# Supplementary Note: Single and Paired Swaps in a Nanobody Interface with a SirA Family Protein from Azospirillum

The target is a SirA family protein from Azospirillum: MSDHPLDTKGLQCPLPVLRARKAMKAIAVGDTLTVEATDPGSRKDFPAFCDATGNRLLSVEEVGGVLRFVIERLV

The starting nanobody, with residues numbered sequentially along the chain: QVQLVESGGGLVQSGDSLRLSCTASGRISYLDLMGWYRQAPGKRRELVADIYGKVPEDYADSVKGRFTISRDNTKDTVYLQMNSLKPEDTAVYYCNAVTARYFADYWGKGTQVTVSS

Backbone model:
Amino acid sequence: MSDHPLDTKGLQCPLPVLRARKAMKAIAVGDTLTVEATDPGSRKDFPAFCDATGNRLLSVEEVGGVLRFVIERLV
Amino acid sequence: QVQLVESGGGLVQSGDSLRLSCTASGRISYLDLMGWYRQAPGKRRELVADIYGKVPEDYADSVKGRFTISRDNTKDTVYLQMNSLKPEDTAVYYCNAVTARYFADYWGKGTQVTVSS
């Protein structure tokens, strides 16, 4: 199992989620994707993305205006 | 419902060009990201290129400088111009469309591209 970073800082909705969806296709089941985002809409979008796609949101953190989501690929 | 139909595949020689087309029909007004994936026998389906709106978003490293993605003014048709084709480009090419609002993927049935040496 490995972690894959994805930088979406400075991108606005819907680009962070679209990039995360693309990145999830490229990692193995059981891997994690760590997404950095600055668009406030990401707070709603990433939990919704995980729920809709059947993947697990492991954590959400915010430091200095940067949101960090850790997502486990389950499917 | 969205339906994607690919065309333009075929058998060509190394160094040749092909242009793939993908036309979307149905409820296409919310298709944000469209693109091309390919799958060679025994390999995983991989991204070739995609386009957000009319602006190219990403290209696979192996096709940069050789392939160009574009989209027509109505946004219902996406093209992949494939120049300087190599045998390694042999694969079934699939059109993909994604909406962020509903997190829905749509896939075409694929078109075969075969490049002989």

All structures and outcomes described here were computed by a structure prediction model, and none has been confirmed by experiment.

## The acidic residues of CDR2

The first variant carried D50E, a swap in the binder's CDR2, and was predicted to bind worse than the starting design. Asp50 had formed a salt bridge with the target's Lys22. Glutamate keeps the negative charge but is longer, so the likeliest reason is that the extra length did not suit this spot. The model gave no reliable placement for Glu50, so its new contacts cannot be read. The starting design remained the best design so far.

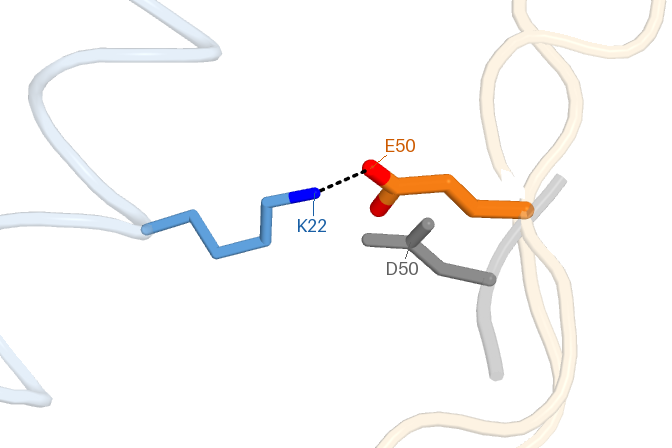
Close-up of D50E near the target's Lys22, with the old side chain in gray, the new one in orange and the target's residues in blue. Each close-up shows one of several predicted models, with close polar atoms joined by dashes; only those that persist from model to model count as bonds in the text.

The next variant was D58Q, also in CDR2. It was expected to be a weaker binder than the starting design, which was kept. Asp58 had made a second salt bridge to the target's Lys22. Glutamine is polar but uncharged, so it could not replace that attraction, and this probably accounts for the loss. Here too, the position of the new side chain was too uncertain to interpret.

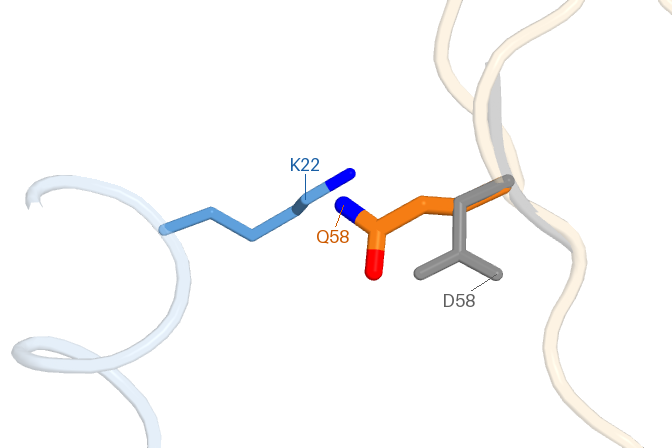
Close-up of D58Q near the target's Lys22, with the variant laid onto the earlier design's pose.

## CDR1 and the middle of CDR2

L33R, a swap in CDR1, was predicted to destabilize the complex, and it was not carried forward. In the starting design, Leu33 rested against the target's Leu18, one nonpolar side chain against another. Arginine brought a positive charge to a surface that already holds the target's Arg19, Arg21, Lys22 and Lys25, so repulsion is a reasonable inference. No dependable pose was available for Arg33 itself.

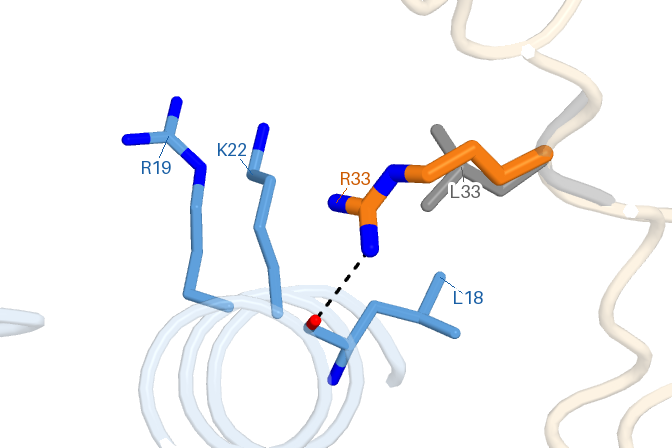
Close-up of L33R with the target's Leu18, Arg19 and Lys22.

G53S, in the middle of CDR2, was predicted to bind about as well as the starting design, which stayed in place. Neither Gly53 nor Ser53 had a steady contact with the target. A small polar side chain that meets nothing on the other surface would be expected to matter little.

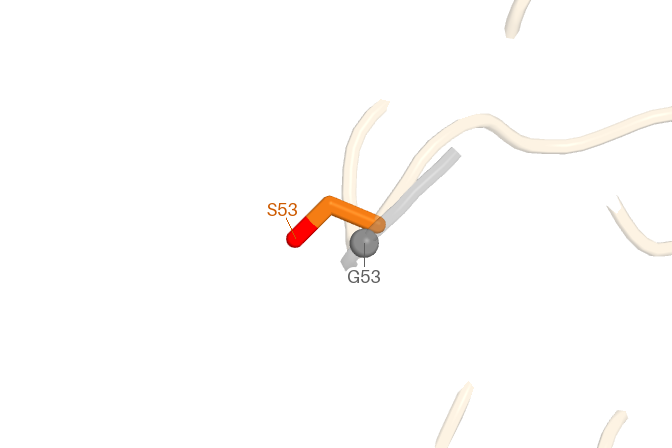
Close-up of G53S, where no target residue lies close enough to be drawn.

## CDR3 and its neighbors in CDR1 and CDR2

Two swaps came together in the next variant: L31I in CDR1 and A100Y in CDR3. The pair was predicted to bind better than the starting design and became the best design so far, so both swaps were carried forward. Residue 31 had no steady target contact before or after. At position 100, alanine had touched the target's Pro14 and Leu18, whereas Tyr100 lay against Cys13, Pro14 and Asp45 and added a hydrogen bond to Asp45. The larger, aromatic and polar side chain is the more plausible source of the gain, but the two swaps were not tested apart.

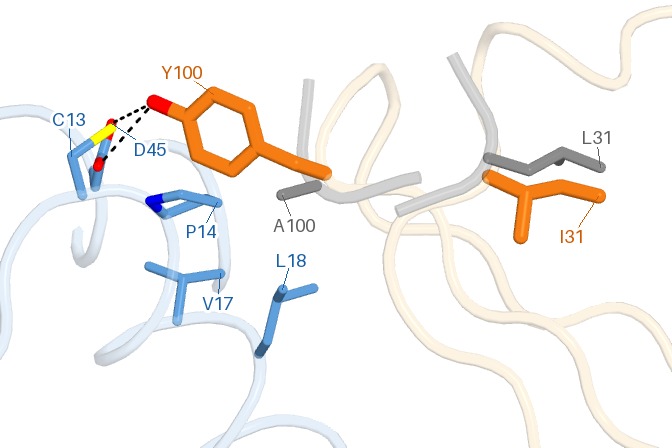
Close-up of A100Y and L31I with the target's Cys13, Pro14, Val17, Leu18 and Asp45.

On that background, Y52P in CDR2 was predicted to bind worse and was set aside. Tyr52 had covered the target's Pro14, Leu15 and Leu18, while Pro52 reached only Leu15. Elsewhere in the binder, Asn96 lost a hydrogen bond to the target's Lys25 and Trp107 lost its packing against the same lysine, although Tyr100 gained contact with Val17. The simplest reading is that proline, smaller and without an aromatic ring, covered too little of this nonpolar patch.

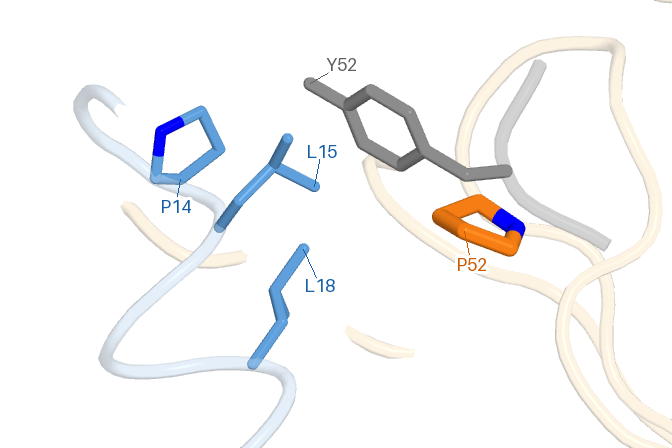
Close-up of Y52P with the target's Pro14, Leu15 and Leu18.

V98M, in CDR3, was predicted to stabilize the complex by a large margin. It became the best design so far, joining L31I and A100Y. Val98 had met only the target's Leu18, while Met98 touched both Leu18 and Arg21. Around it, the backbones of Thr99 and Ala104 gained hydrogen bonds to Arg21, and Tyr100 reached Val17. There were losses too: Leu47 left Lys22, Asn96 lost its hydrogen bond to Lys25, and Phe103 left Ala52. A longer nonpolar side chain that covers more of the target probably helped.

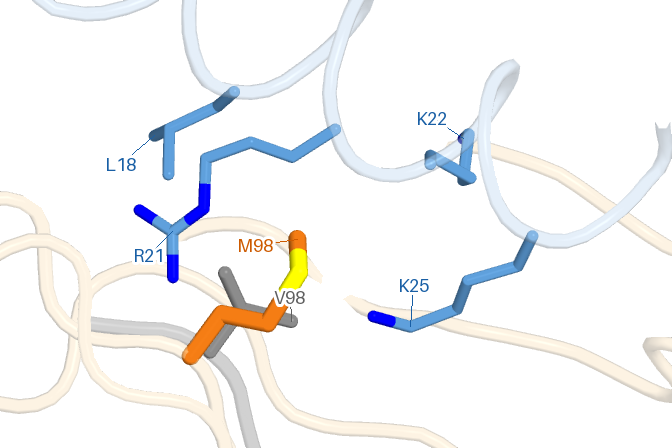
Close-up of V98M with the target's Leu18, Arg21, Lys22 and Lys25.

## Facing Arg19 and Arg21

E57Y, in CDR2, was expected to be a far weaker binder than the best design so far, which was left unchanged. Glu57 had formed salt bridges with the target's Arg19 and Lys22 while also lying against Arg19. Tyr57 kept the packing on Arg19 but lost both salt bridges. This suggests that negative charge counted for more here than an aromatic surface did.

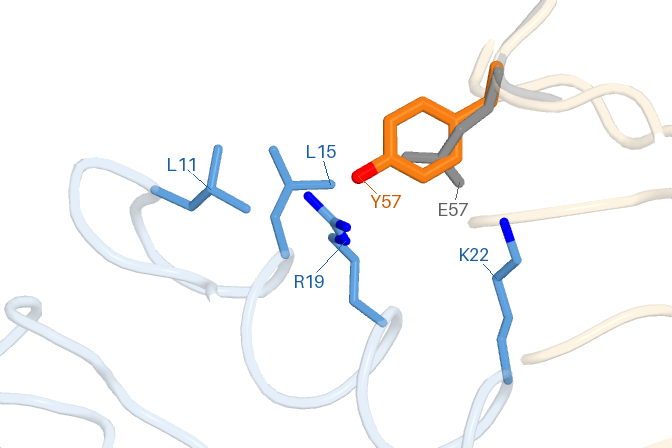
Close-up of E57Y with the target's Leu11, Leu15, Arg19 and Lys22.

T99S, in CDR3, was predicted to bind worse and was not kept. The backbone of Thr99 had hydrogen-bonded to the target's Arg21, and Ser99 had no steady contact. Met98 also left Leu18, and Ala104 lost its own backbone hydrogen bond to Arg21. In partial exchange, Phe103 touched Ala52 and Asp105 lay against Arg21. Serine is only slightly smaller than threonine, and the lost bond involved the backbone, so any effect of the swap was probably indirect. The contacts do not show how it arose.

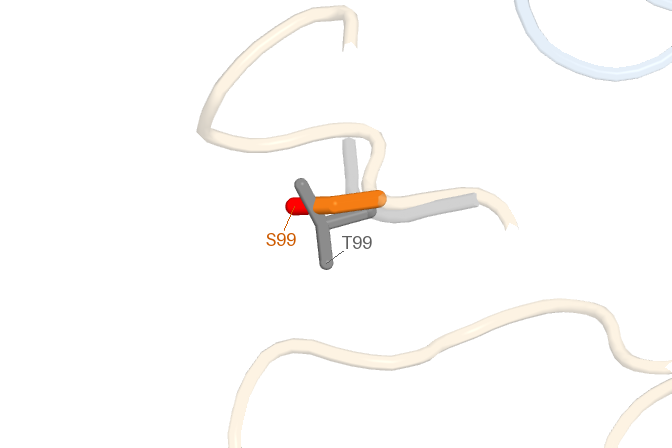
Close-up of T99S, where no target residue lies close enough to be drawn.

Another variant paired E57P in CDR2 with Y100N in CDR3. It was predicted to bind far worse, and neither swap was carried forward. Pro57 had no steady contact in place of Glu57's salt bridges to the target's Arg19 and Lys22. Asn100 only grazed Pro14 and Arg21, where Tyr100 had covered Cys13, Pro14, Val17 and Asp45 and hydrogen-bonded to Asp45. New contacts from Val55 to Leu15 and from Phe103 to Ala52 did not make up the difference. Lost charge and lost aromatic surface both fit the result, but their shares cannot be separated.

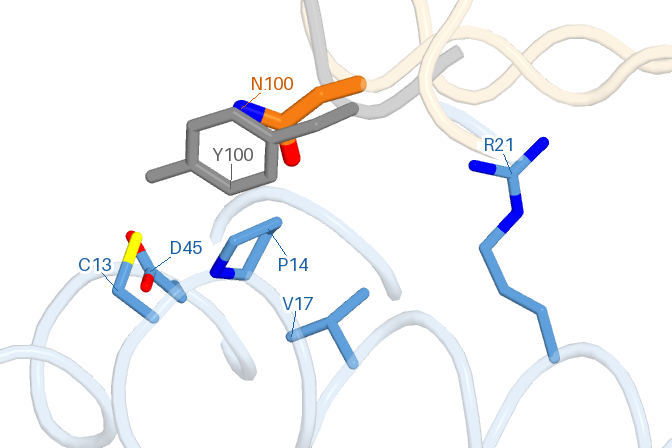
Close-up of Y100N with the target's Cys13, Pro14, Val17, Arg21 and Asp45.

M98I and A104P, both in CDR3, were tried together and were expected to make a far weaker binder. The best design so far stood. Ile98 touched the target's Leu18 and Arg21, just as Met98 had. Pro104, however, made only marginal contact with Arg21, and the backbone hydrogen bond from that position was gone. Glu57 lost its packing on Arg19, and Phe103 its contacts with Val17 and Ala48, while Tyr37 gained a hydrogen bond to Lys25. Proline's rigid backbone may have disturbed the loop, though the pairing leaves the cause open.

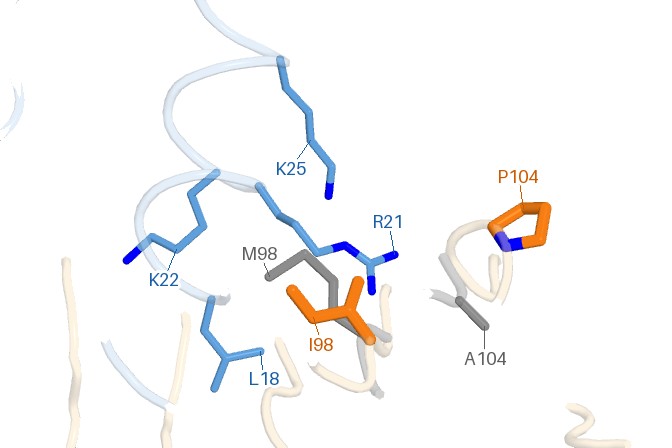
Close-up of M98I and A104P with the target's Leu18, Arg21, Lys22 and Lys25.

## CDR1 and CDR3 in combination

The next variant joined L33V in CDR1 to Y100H in CDR3. It was predicted to bind about equally well, and the best design so far was retained. Leu33 had by then been resting against the target's Lys22, and Val33 met Leu18 instead. His100 stayed against Cys13 and Pro14 but lost Val17 and Asp45, including the hydrogen bond to Asp45. Tyr52 also left Pro14. The two swaps may each have had little effect, or they may have offset one another.

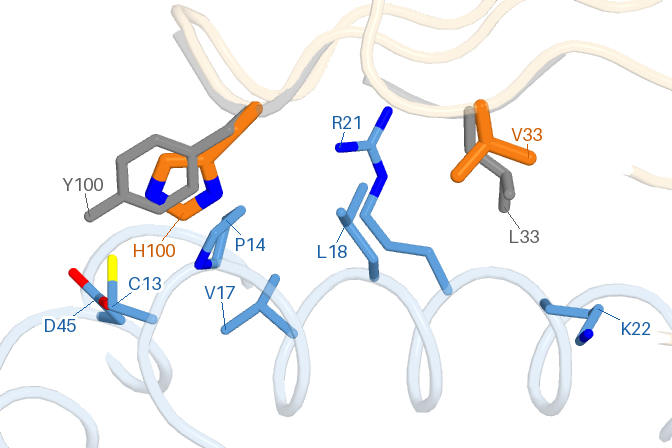
Close-up of Y100H and L33V with the target's Cys13, Pro14, Val17, Leu18, Arg21, Lys22 and Asp45.

A104S and D105L, neighbors in CDR3, formed the following variant, which was predicted to destabilize the complex strongly and was dropped. Asp105 had made salt bridges to the target's Arg21 and Lys25, and the backbone of Ala104 had hydrogen-bonded to Arg21. Leucine carries no charge, so losing those salt bridges is a likely contributor. Neither new residue was placed reliably, and the part played by Ser104 is unknown.

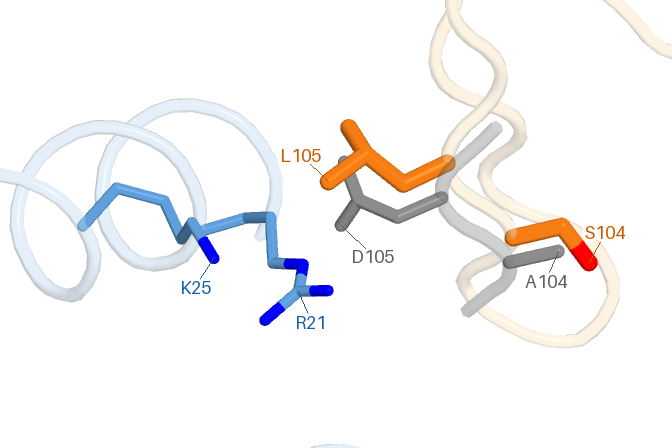
Close-up of D105L and A104S with the target's Arg21 and Lys25.

L33G in CDR1 was then combined with T99D in CDR3. The pair was expected to bind far worse, so nothing changed in the best design so far. Glycine removed the side chain that had rested on the target's Lys22, and aspartate replaced a threonine whose backbone had hydrogen-bonded to Arg21. A negative charge near Arg21 might have seemed favorable, but no trustworthy pose was available for either residue, and the contacts do not explain the result.

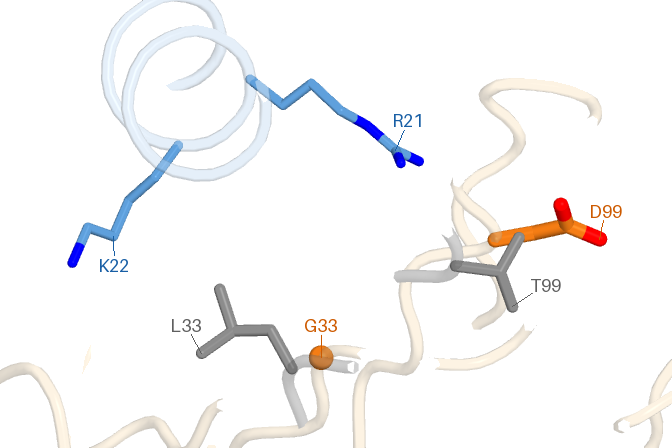
Close-up of T99D and L33G with the target's Arg21 and Lys22.

## The later part of CDR3

A104F, in CDR3, was predicted to bind better and became the best design so far, added to L31I, A100Y and V98M. The listed contact was the same before and after: a backbone hydrogen bond to the target's Arg21. The aromatic side chain had no recorded target contact of its own, so the source of the gain is not visible.

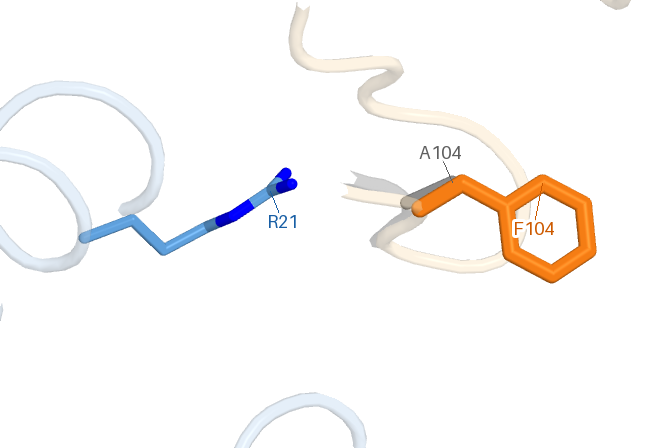
Close-up of A104F near the target's Arg21.

F103V, next to it in CDR3, was predicted to bind worse and was not adopted. Phe103 had filled a patch formed by the target's Val17, Arg21, Ala48 and Phe49. Val103 kept the backbone hydrogen bond to Arg21 but touched Ala52 and Thr53 instead. Met98 gained Lys22, the backbone of Tyr102 gained a hydrogen bond to Arg21, and Asp105 gained a salt bridge to Arg21. Tyr52 lost Leu18, and Phe104 lost its backbone hydrogen bond. Valine's smaller, nonaromatic side chain probably filled the patch less well.

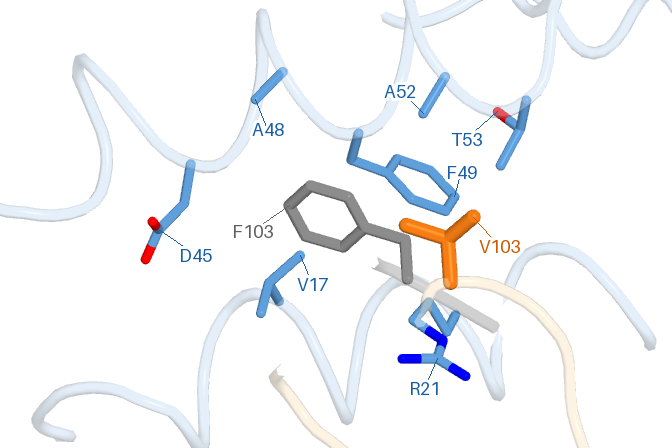
Close-up of F103V with the target's Val17, Arg21, Asp45, Ala48, Phe49, Ala52 and Thr53.

## The overall best design

The overall best design combined L31I, A100Y, V98M and A104F, and was predicted to bind far better than the starting nanobody: QVQLVESGGGLVQSGDSLRLSCTASGRISYIDLMGWYRQAPGKRRELVADIYGKVPEDYADSVKGRFTISRDNTKDTVYLQMNSLKPEDTAVYYCNAMTYRYFFDYWGKGTQVTVSS

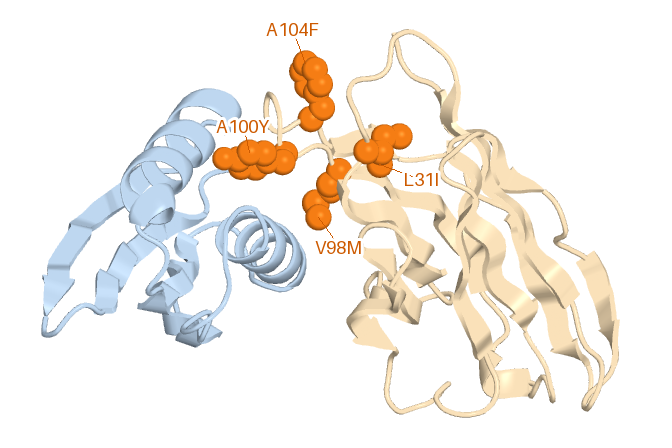
The whole final complex, with the target in pale blue, the binder in pale orange and the side chains that differ from the start shown as orange spheres.

## What this target wants from a binder

The predictions favor negative charge facing the target's basic helix residues. Asp50 and Asp58 opposite Lys22, and Glu57 opposite Arg19, are best left alone: even the longer acid at position 50 was predicted to be worse, as was an uncharged residue at 58 or 57. Asp105, near Arg21 and Lys25, probably belongs with them, though it was replaced only alongside Ala104.

Between these charges, the target offers a nonpolar surface that favors large side chains. Phe103 suits the patch around Val17, Ala48 and Phe49, and Tyr52 suits Pro14, Leu15 and Leu18. Methionine at 98 is favored over valine, while isoleucine was seen only in a poor pair. Tyrosine at 100 looks useful, yet histidine gave a similar result alongside L33V, so the hydrogen bond to Asp45 may not be essential. Phenylalanine at 104 is favored for reasons the contacts do not reveal.

The predictions advise against arginine at 33, where a modest nonpolar residue seems sufficient, and against proline at 52. Proline at 57 or 104 also appeared only in poor pairs. Thr99 is best kept, since even serine was predicted to be worse. Position 53, which touches nothing on the target, appears free to vary between glycine and serine.